# Editing an antibody Fv against a Thermodesulfobacteriota transcriptional regulator

The target was a transcriptional regulator from Thermodesulfobacteriota, possibly a single domain of it. The site was a largely helical patch mixing hydrophobic and polar side chains.

Target sequence: MSQRAVEHCIGRLITDDQFRRMAGVSLSRACLQAGIDLTPAEINLLSLLDLGSLAQVSLCLDPGLHRTARRVGQ

Starting Fv: VH: QVQLQQPGTELVKPGASVKLSCKASGYDFNMHEMHWVKQRPGQGLEWIGHILALLDLINYNEKFKRMATLTVDKSSSTAYMQLSSLTSEDSAVYYCARAKLGMAGAMDYWGQGTSVTVSS VL: EIQMTQTTSSLSASLGDRVTISCRASQDILEYLNWYQQKPDGTVKLLIYYTDVLYSGVPSRFSGSGSGTDYSLTISNLEQEDIATYFCQQKLSLVATFGGGTKLEIK

Folding the sequences together gives this model.
């Protein structure tokens, strides 16, 4: 459960520009909004990730791997 | 209450070394990056490098790599920067600053700075 | 290395004015741009992070905007305590860089 959530969070930080922007403000809030359940300890550890480096990796990915922002309940 | 305590002044002779301290309190020292920033009189801010105590992960601005060494003492929550082979161009205020987790690498608390004067 | 340029090094304005301070990056920094205030006594404080997010406790008269290579800090309704030097800083790369600073004076 926690392993799956960690993998989901890291993947989303690379592939989803909107999620990564929200994580720059608050990773905890970004995860809550995305339905990713992380413990406080996991949030603290994942907050060590350098979002600028992840954004640069995201630019190098095949465009088909990028997540398009989705509106919930338009 | 987050605090970063730095000594106010250091006087150093040309060619010598100095070890600057930054004592942190009020937060989990191991879980935040500590950054070091130089400011010469009347000049802008120059990033020197950072250290993440949890992993002993260190990154330097290439301009400072030959003369600056970053370390930490986890037991006293103190970050150190050693500056070696000093010249008059190294006379500056040196700040330590904590980066807040998840804030695009922003430095949310700064020490008061240590004024280093290199004179013959 | 990503260079940050604040073309205006010094700026004078009157109390109550709206002031805009510009910052330009040498390449797209994907909005990873922070603003700092340095008071005359040397005290440094974070104002805005991630281009437009106001740091806790910062007055709402401060705002940020920009994208790509062009960013700005706006101070509405200028007050006496806003006398300071303002620095932009990018953190897209592992090596953080600062702009040269813009000194704000009140006439």
């Amino acid at each position: 459960m926690s392993q799956r959530a960690v993998e989901h969070c890291i993947g989303r930080l690379i592939t989803d520009d909107q999620f990564r922007r929200m994580a720059g403000v608050s990773l905890s809030r970004a995860c809550l909004q995305a339905g990713i359940d992380l413990t406080p300890a996991e949030i603290n550890l994942l907050s060590l990730l350098d979002l600028g480096s992840l954004a640069q990796v995201s630019l190098c990915l095949d465009p088909g791997l990028h997540r398009t922002a989705r509106r919930v309940g338009q | 209450q987050v605090q970063l305590q730095q000594p106010g002044t250091e006087l150093v002779k040309p060619g010598a070394s100095v070890k600057l301290s930054c004592k942190a309190s009020g937060y989990d020292f191991n879980m935040h990056e500590m950054h070091w920033v130089k400011q010469r009189p009347g000049q802008g801010l120059e990033w020197i490098g950072h250290i993440l105590a949890l992993l002993d992960l260190i990154n330097y601005n290439e301009k400072f790599k030959r003369m600056a060494t970053l370390t930490v003492d986890k037991s006293s929550s103190t970050a150190y920067m050693q500056l070696s082979s000093l010249t008059s161009e190294d006379s500056a205020v040196y700040y330590c600053a904590r980066a807040k987790l998840g804030m695009a690498g922003a430095m949310d608390y700064w020490g008061q700075g240590t004024s280093v004067t290199v004179s013959s | 290395e990503i260079q940050m340029t604040q073309t205006t090094s010094s700026l004078s304005a009157s109390l109550g004015d709206r002031v805009t301070i510009s910052c330009r990056a040498s390449q797209d920094i994907l909005e990873y741009l922070n603003w700092y205030q340095q008071k005359p006594d040397g005290t440094v404080k974070l104002l805005i992070y991630y281009t437009d997010v106001l740091y806790s406790g910062v007055p709402s008269r401060f705002s940020g905007s920009g994208s790509g290579t062009d960013y700005s800090l706006t101070i509405s309704n200028l007050e006496q305590e806003d006398i300071a030097t303002y620095f932009c800083q990018q953190k897209l790369s592992l090596v953080a860089t600062f702009g040269g600073g813009t000194k704000l004076e009140i006439k």

The site spanned target Arg20 to Val25 and Asn44 to Leu59, including a short loop at Leu49 and Asp50. Numbering is sequential along each chain rather than following an antibody scheme. All structures and binding effects here were computed, not measured in a laboratory. Each round was compared with the parent sequence, the best design up to that point.

## Round 1: light-chain asparagine in place of Leu30, lysine in place of Tyr32

Predicted affinity fell with this pair of CDR-L1 edits. Leu30 had rested against target Ala55 and Leu59, while Tyr32 covered target Leu51, Gly52 and Ala55 and hydrogen-bonded to the Leu51 backbone. No reliable pose emerged, perhaps because polar side chains suited this nonpolar surface poorly.

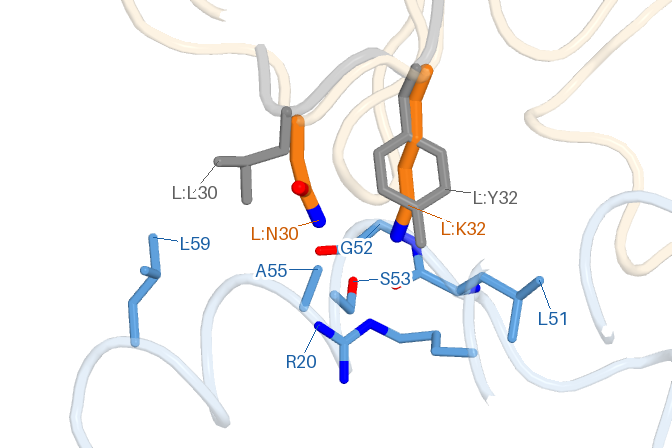
Light-chain Asn30 and Lys32, overlaid on the earlier pose near target Leu51, Ala55 and Leu59, with old side chains gray, new ones orange and target residues blue. In every panel, a dashed line is a polar contact in that particular model; the description keeps to bonds found in a majority of the models.

## Round 2: light-chain valine in place of Leu92, histidine in place of Ser93

These CDR-L3 edits underperformed in silico. Leu92 had lain against target Gly52 and Gln56, with a backbone hydrogen bond to the latter, which Ser93 only grazed. Valine may have been too short, but the pose was uncertain and neither edit was tested alone.

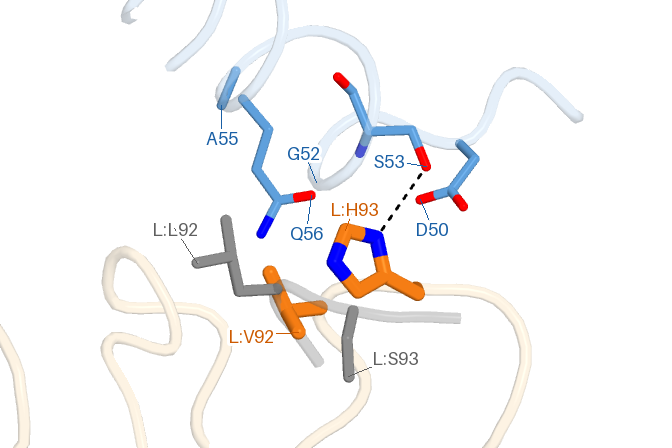
Light-chain Val92 and His93 near target Gly52 and Gln56.

## Round 3: heavy-chain valine in place of Gly102

Valine raised predicted affinity and entered the parent sequence. This CDR-H3 glycine had merely brushed the target, whereas valine nestled against target Ser47 and Leu51, probably filling space that glycine left empty.

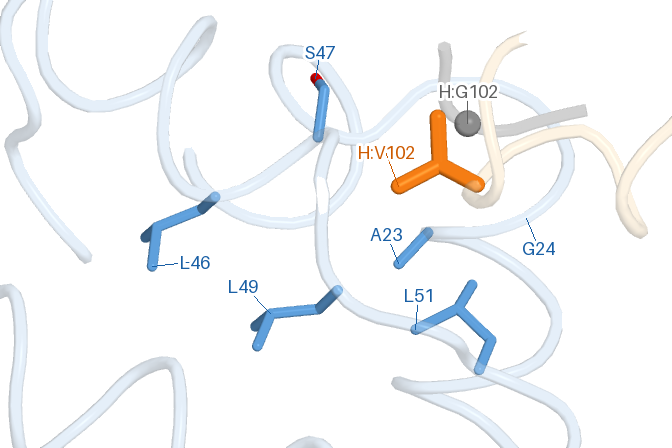
Heavy-chain Val102 near target Ser47 and Leu51.

## Round 4: heavy-chain leucine in place of Met31, aspartate in place of Leu101; light-chain threonine in place of Ser93 and Leu94

The combination was expected to be a weaker binder, and its placement was unresolved. Heavy-chain Met31 had contacted target Asn44, Leu45 and Leu48, and heavy-chain Leu101 target Leu48, Leu49 and Asp50. Light-chain Leu94 had also met that aspartate. Adding negative charge beside leucines and an acid was a plausible culprit, though not an isolated one.

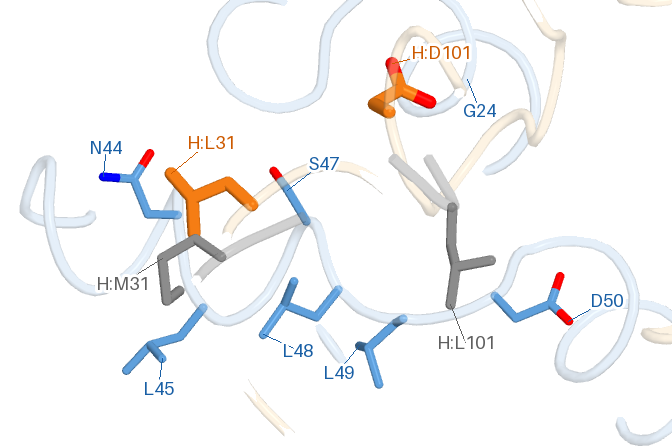
Heavy-chain Leu31 and Asp101 near target Leu45, Leu48 and Asp50.

## Round 5: heavy-chain glycine in place of Val102; light-chain alanine in place of Thr51

Together these lowered predicted affinity and left no dependable pose. Light-chain Thr51 had made no consistent target contact, so suspicion fell on losing the valine that met target Ser47 and Leu51.

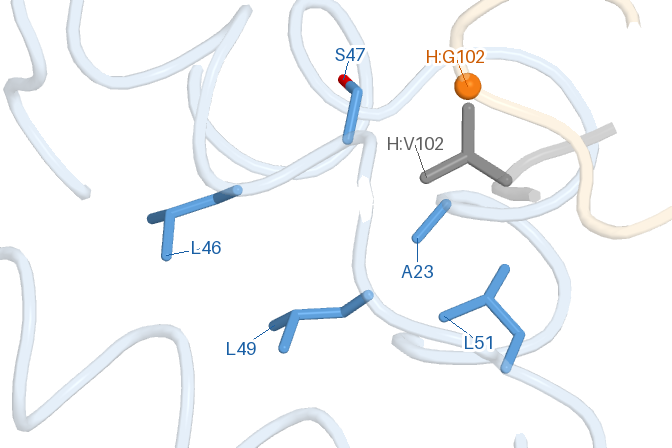
Heavy-chain Gly102 near target Ser47 and Leu51.

## Round 6: light-chain phenylalanine in place of Val53

Predicted affinity dropped sharply with phenylalanine. Val53, in CDR-L2, had sat against target Val25. The variant could not be placed reliably, suggesting too little room for a ring.

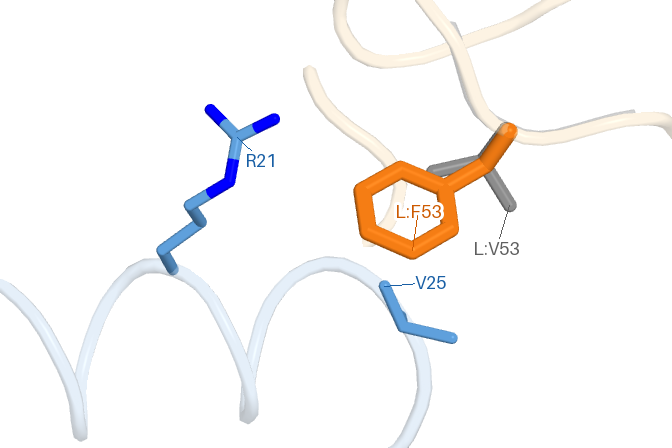
Light-chain Phe53 near target Arg21 and Val25.

## Round 7: light-chain tyrosine in place of Leu30, lysine in place of Leu92

This variant was expected to be a much weaker binder. It gave up one leucine against target Ala55 and Leu59 and another against target Gly52 and Gln56. Bulk or charge may have disturbed the fit along that helix, but no trustworthy pose showed how.

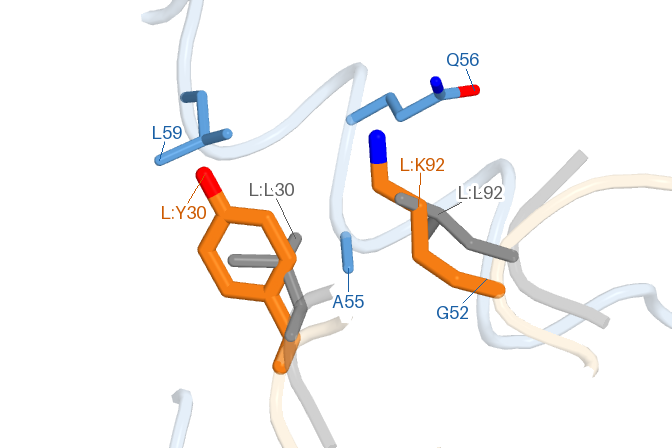
Light-chain Tyr30 and Lys92 near target Ala55, Gln56 and Leu59.

## Round 8: light-chain asparagine in place of Lys91

Asparagine underperformed badly in silico, with no convincing pose. Lys91 only skimmed target Asp50 in the parent sequence, but had formed a salt bridge with it in the starting model. A shorter, neutral side chain presumably forfeited that attraction.

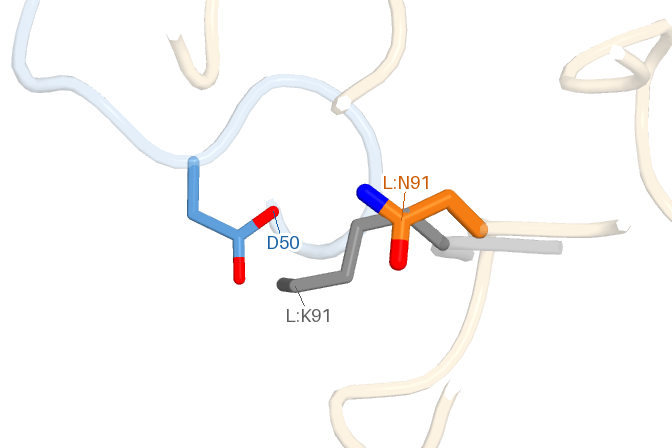
Light-chain Asn91 near target Asp50.

## Round 9: light-chain leucine in place of Tyr50

Predicted affinity rose substantially, and leucine was carried forward. It kept tyrosine's backbone hydrogen bond to target Arg21 and its contact with target Gly24, but no longer leaned on the arginine. The contacts did not explain so large a gain.

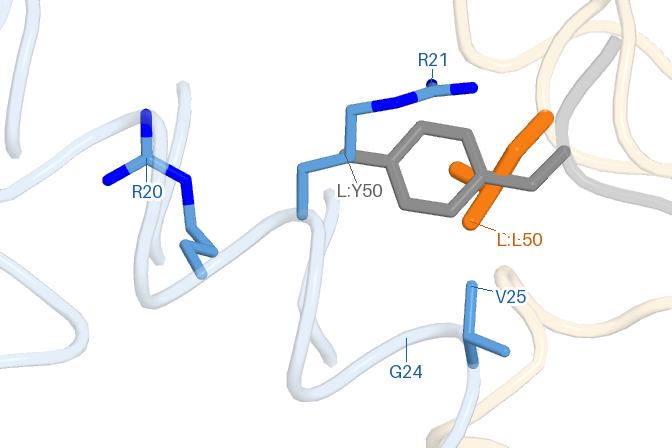
Light-chain Leu50 near target Arg21 and Gly24.

## Round 10: heavy-chain valine in place of Leu101; light-chain phenylalanine in place of Tyr32

The pair outperformed in silico, and both edits were kept. Heavy-chain Val101 still touched target Leu48 but traded Leu49 for Asp50. Light-chain Phe32 covered target Leu51, Gly52 and Ala55 as tyrosine had, so the hydroxyl seemed dispensable. Heavy-chain Val102 gained a backbone-to-backbone hydrogen bond with target Ser47 and renewed contact with Leu51, hinting at a better-seated loop.

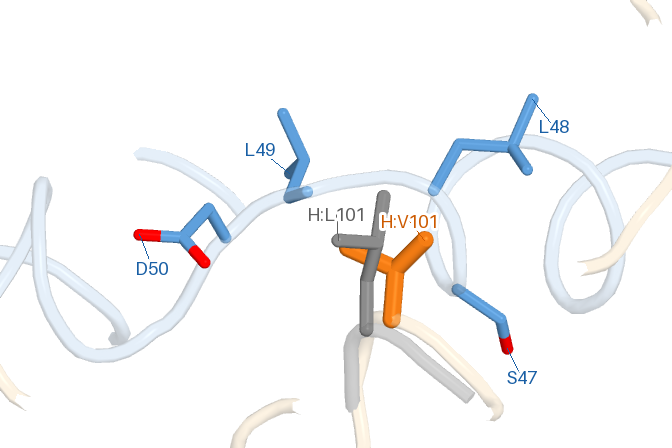
Heavy-chain Val101 near target Leu48, Leu49 and Asp50.

## Round 11: heavy-chain alanine in place of Leu54; light-chain isoleucine in place of Leu50

A weaker binder was expected from these edits. Heavy-chain position 54 only grazed target Leu48 either way. Light-chain Ile50 kept the contact with target Gly24 and showed a backbone hydrogen bond to target Arg21, leaving the decline unexplained.

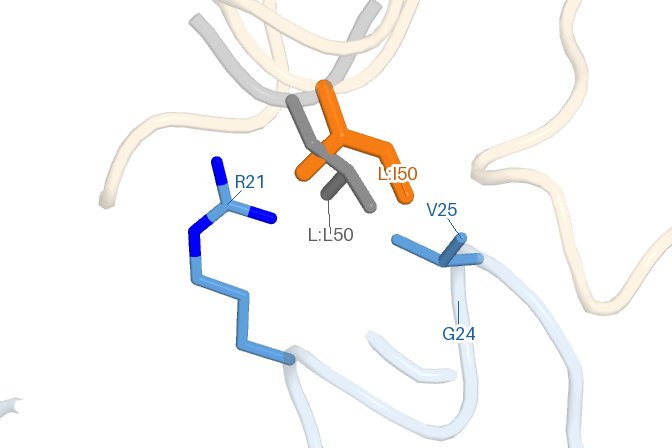
Light-chain Ile50 near target Arg21 and Gly24.

## Round 12: light-chain tyrosine in place of Leu50

Restoring tyrosine lowered predicted affinity. It added packing and a backbone hydrogen bond with target Arg21 while still meeting Gly24. As in round 9, more contacts did not mean a better prediction.

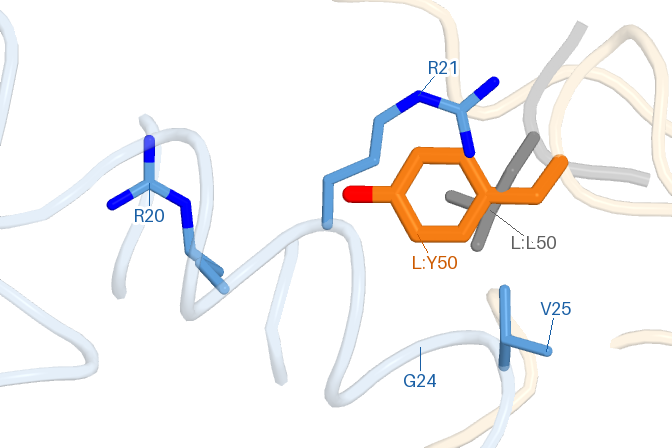
Light-chain Tyr50 near target Arg21 and Gly24.

## Round 13: light-chain proline in place of Leu94

Predicted affinity was essentially unchanged, and leucine stayed. It had only brushed target Asp50 and Ser53, and proline brushed Asp50 alone, consistent with a peripheral position.

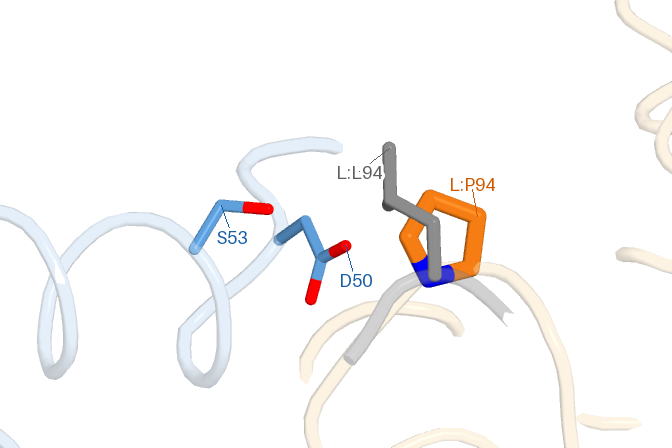
Light-chain Pro94 near target Asp50 and Ser53.

## Round 14: light-chain leucine in place of Glu31, tyrosine in place of Leu50, arginine in place of Lys91, serine in place of Ala96

This set was expected to be a stronger binder and became the parent sequence. Leu31 exchanged glutamate's salt bridge with target Arg21 for packing against it, and Tyr50 again packed on and hydrogen-bonded to that arginine. Arg91 preserved the salt bridge to target Asp50, while position 96 stayed clear of the target. Since tyrosine alone had underperformed, the other edits probably outweighed its cost or changed its surroundings.

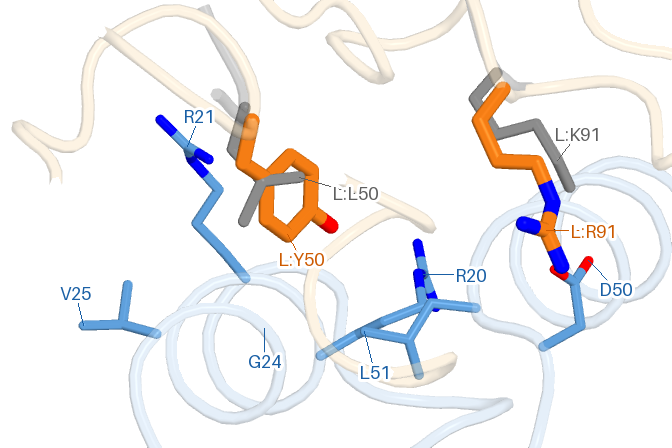
Light-chain Tyr50 and Arg91 near target Arg21, Gly24 and Asp50.

## Round 15: heavy-chain glycine in place of Val102

Glycine underperformed in silico. The backbone hydrogen bond to target Ser47 survived, but packing against target Ser47 and Leu51 disappeared, pointing to the valine side chain itself as useful.

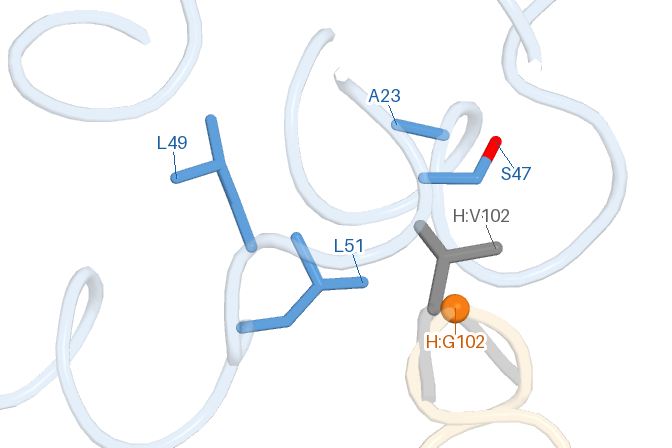
Heavy-chain Gly102 near target Ser47 and Leu51.

## Round 16: light-chain tryptophan in place of Leu31, tyrosine in place of Phe32, Arg91 and Leu94

Predicted affinity fell steeply, and no credible pose remained. The replaced residues had contacted target Arg21, the Leu51 to Ala55 surface and Asp50. Losing the charge at light-chain 91 echoed round 8, though crowding by the new rings may also have contributed.

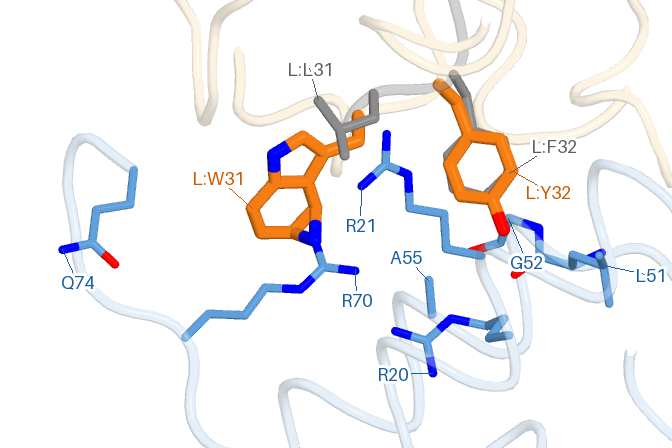
Light-chain Trp31 and Tyr32 near target Arg21, Leu51 and Ala55.

## The final design and what the target wants

The round 14 design was best overall, with a confidently modelled interface and much higher predicted affinity than the start. It carried heavy-chain Val101 and Val102 and light-chain Leu31, Phe32, Arg91 and Ser96.

Final Fv: VH: QVQLQQPGTELVKPGASVKLSCKASGYDFNMHEMHWVKQRPGQGLEWIGHILALLDLINYNEKFKRMATLTVDKSSSTAYMQLSSLTSEDSAVYYCARAKVVMAGAMDYWGQGTSVTVSS VL: EIQMTQTTSSLSASLGDRVTISCRASQDILLFLNWYQQKPDGTVKLLIYYTDVLYSGVPSRFSGSGSGTDYSLTISNLEQEDIATYFCQQRLSLVSTFGGGTKLEIK

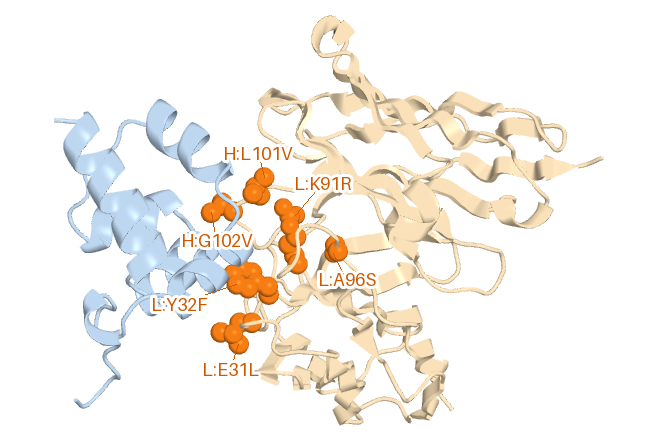
The final complex, with the target pale blue, the binder pale orange and side chains differing from the start as orange spheres.

The predictions favored compact hydrophobic residues at heavy-chain 101 and 102, against target Ser47, Leu48 and Leu51, with heavy-chain Met31 and Leu52 also covering Leu48. Along target Gly52 to Leu59, they favored leucines at light-chain 30 and 92 and an aromatic ring at 32, although those positions were only edited in combination.

Target Asp50 appeared to want lysine or arginine at light-chain 91. Target Arg21 retained a salt bridge with light-chain Asp52, which was never varied. At light-chain 50, leucine was favored in direct comparisons, although the best design carried tyrosine.

The predictions argued against glycine at heavy-chain 102, a bulky ring at light-chain 53, an uncharged residue at light-chain 91 and, more tentatively, polar or charged replacements on the hydrophobic contacts.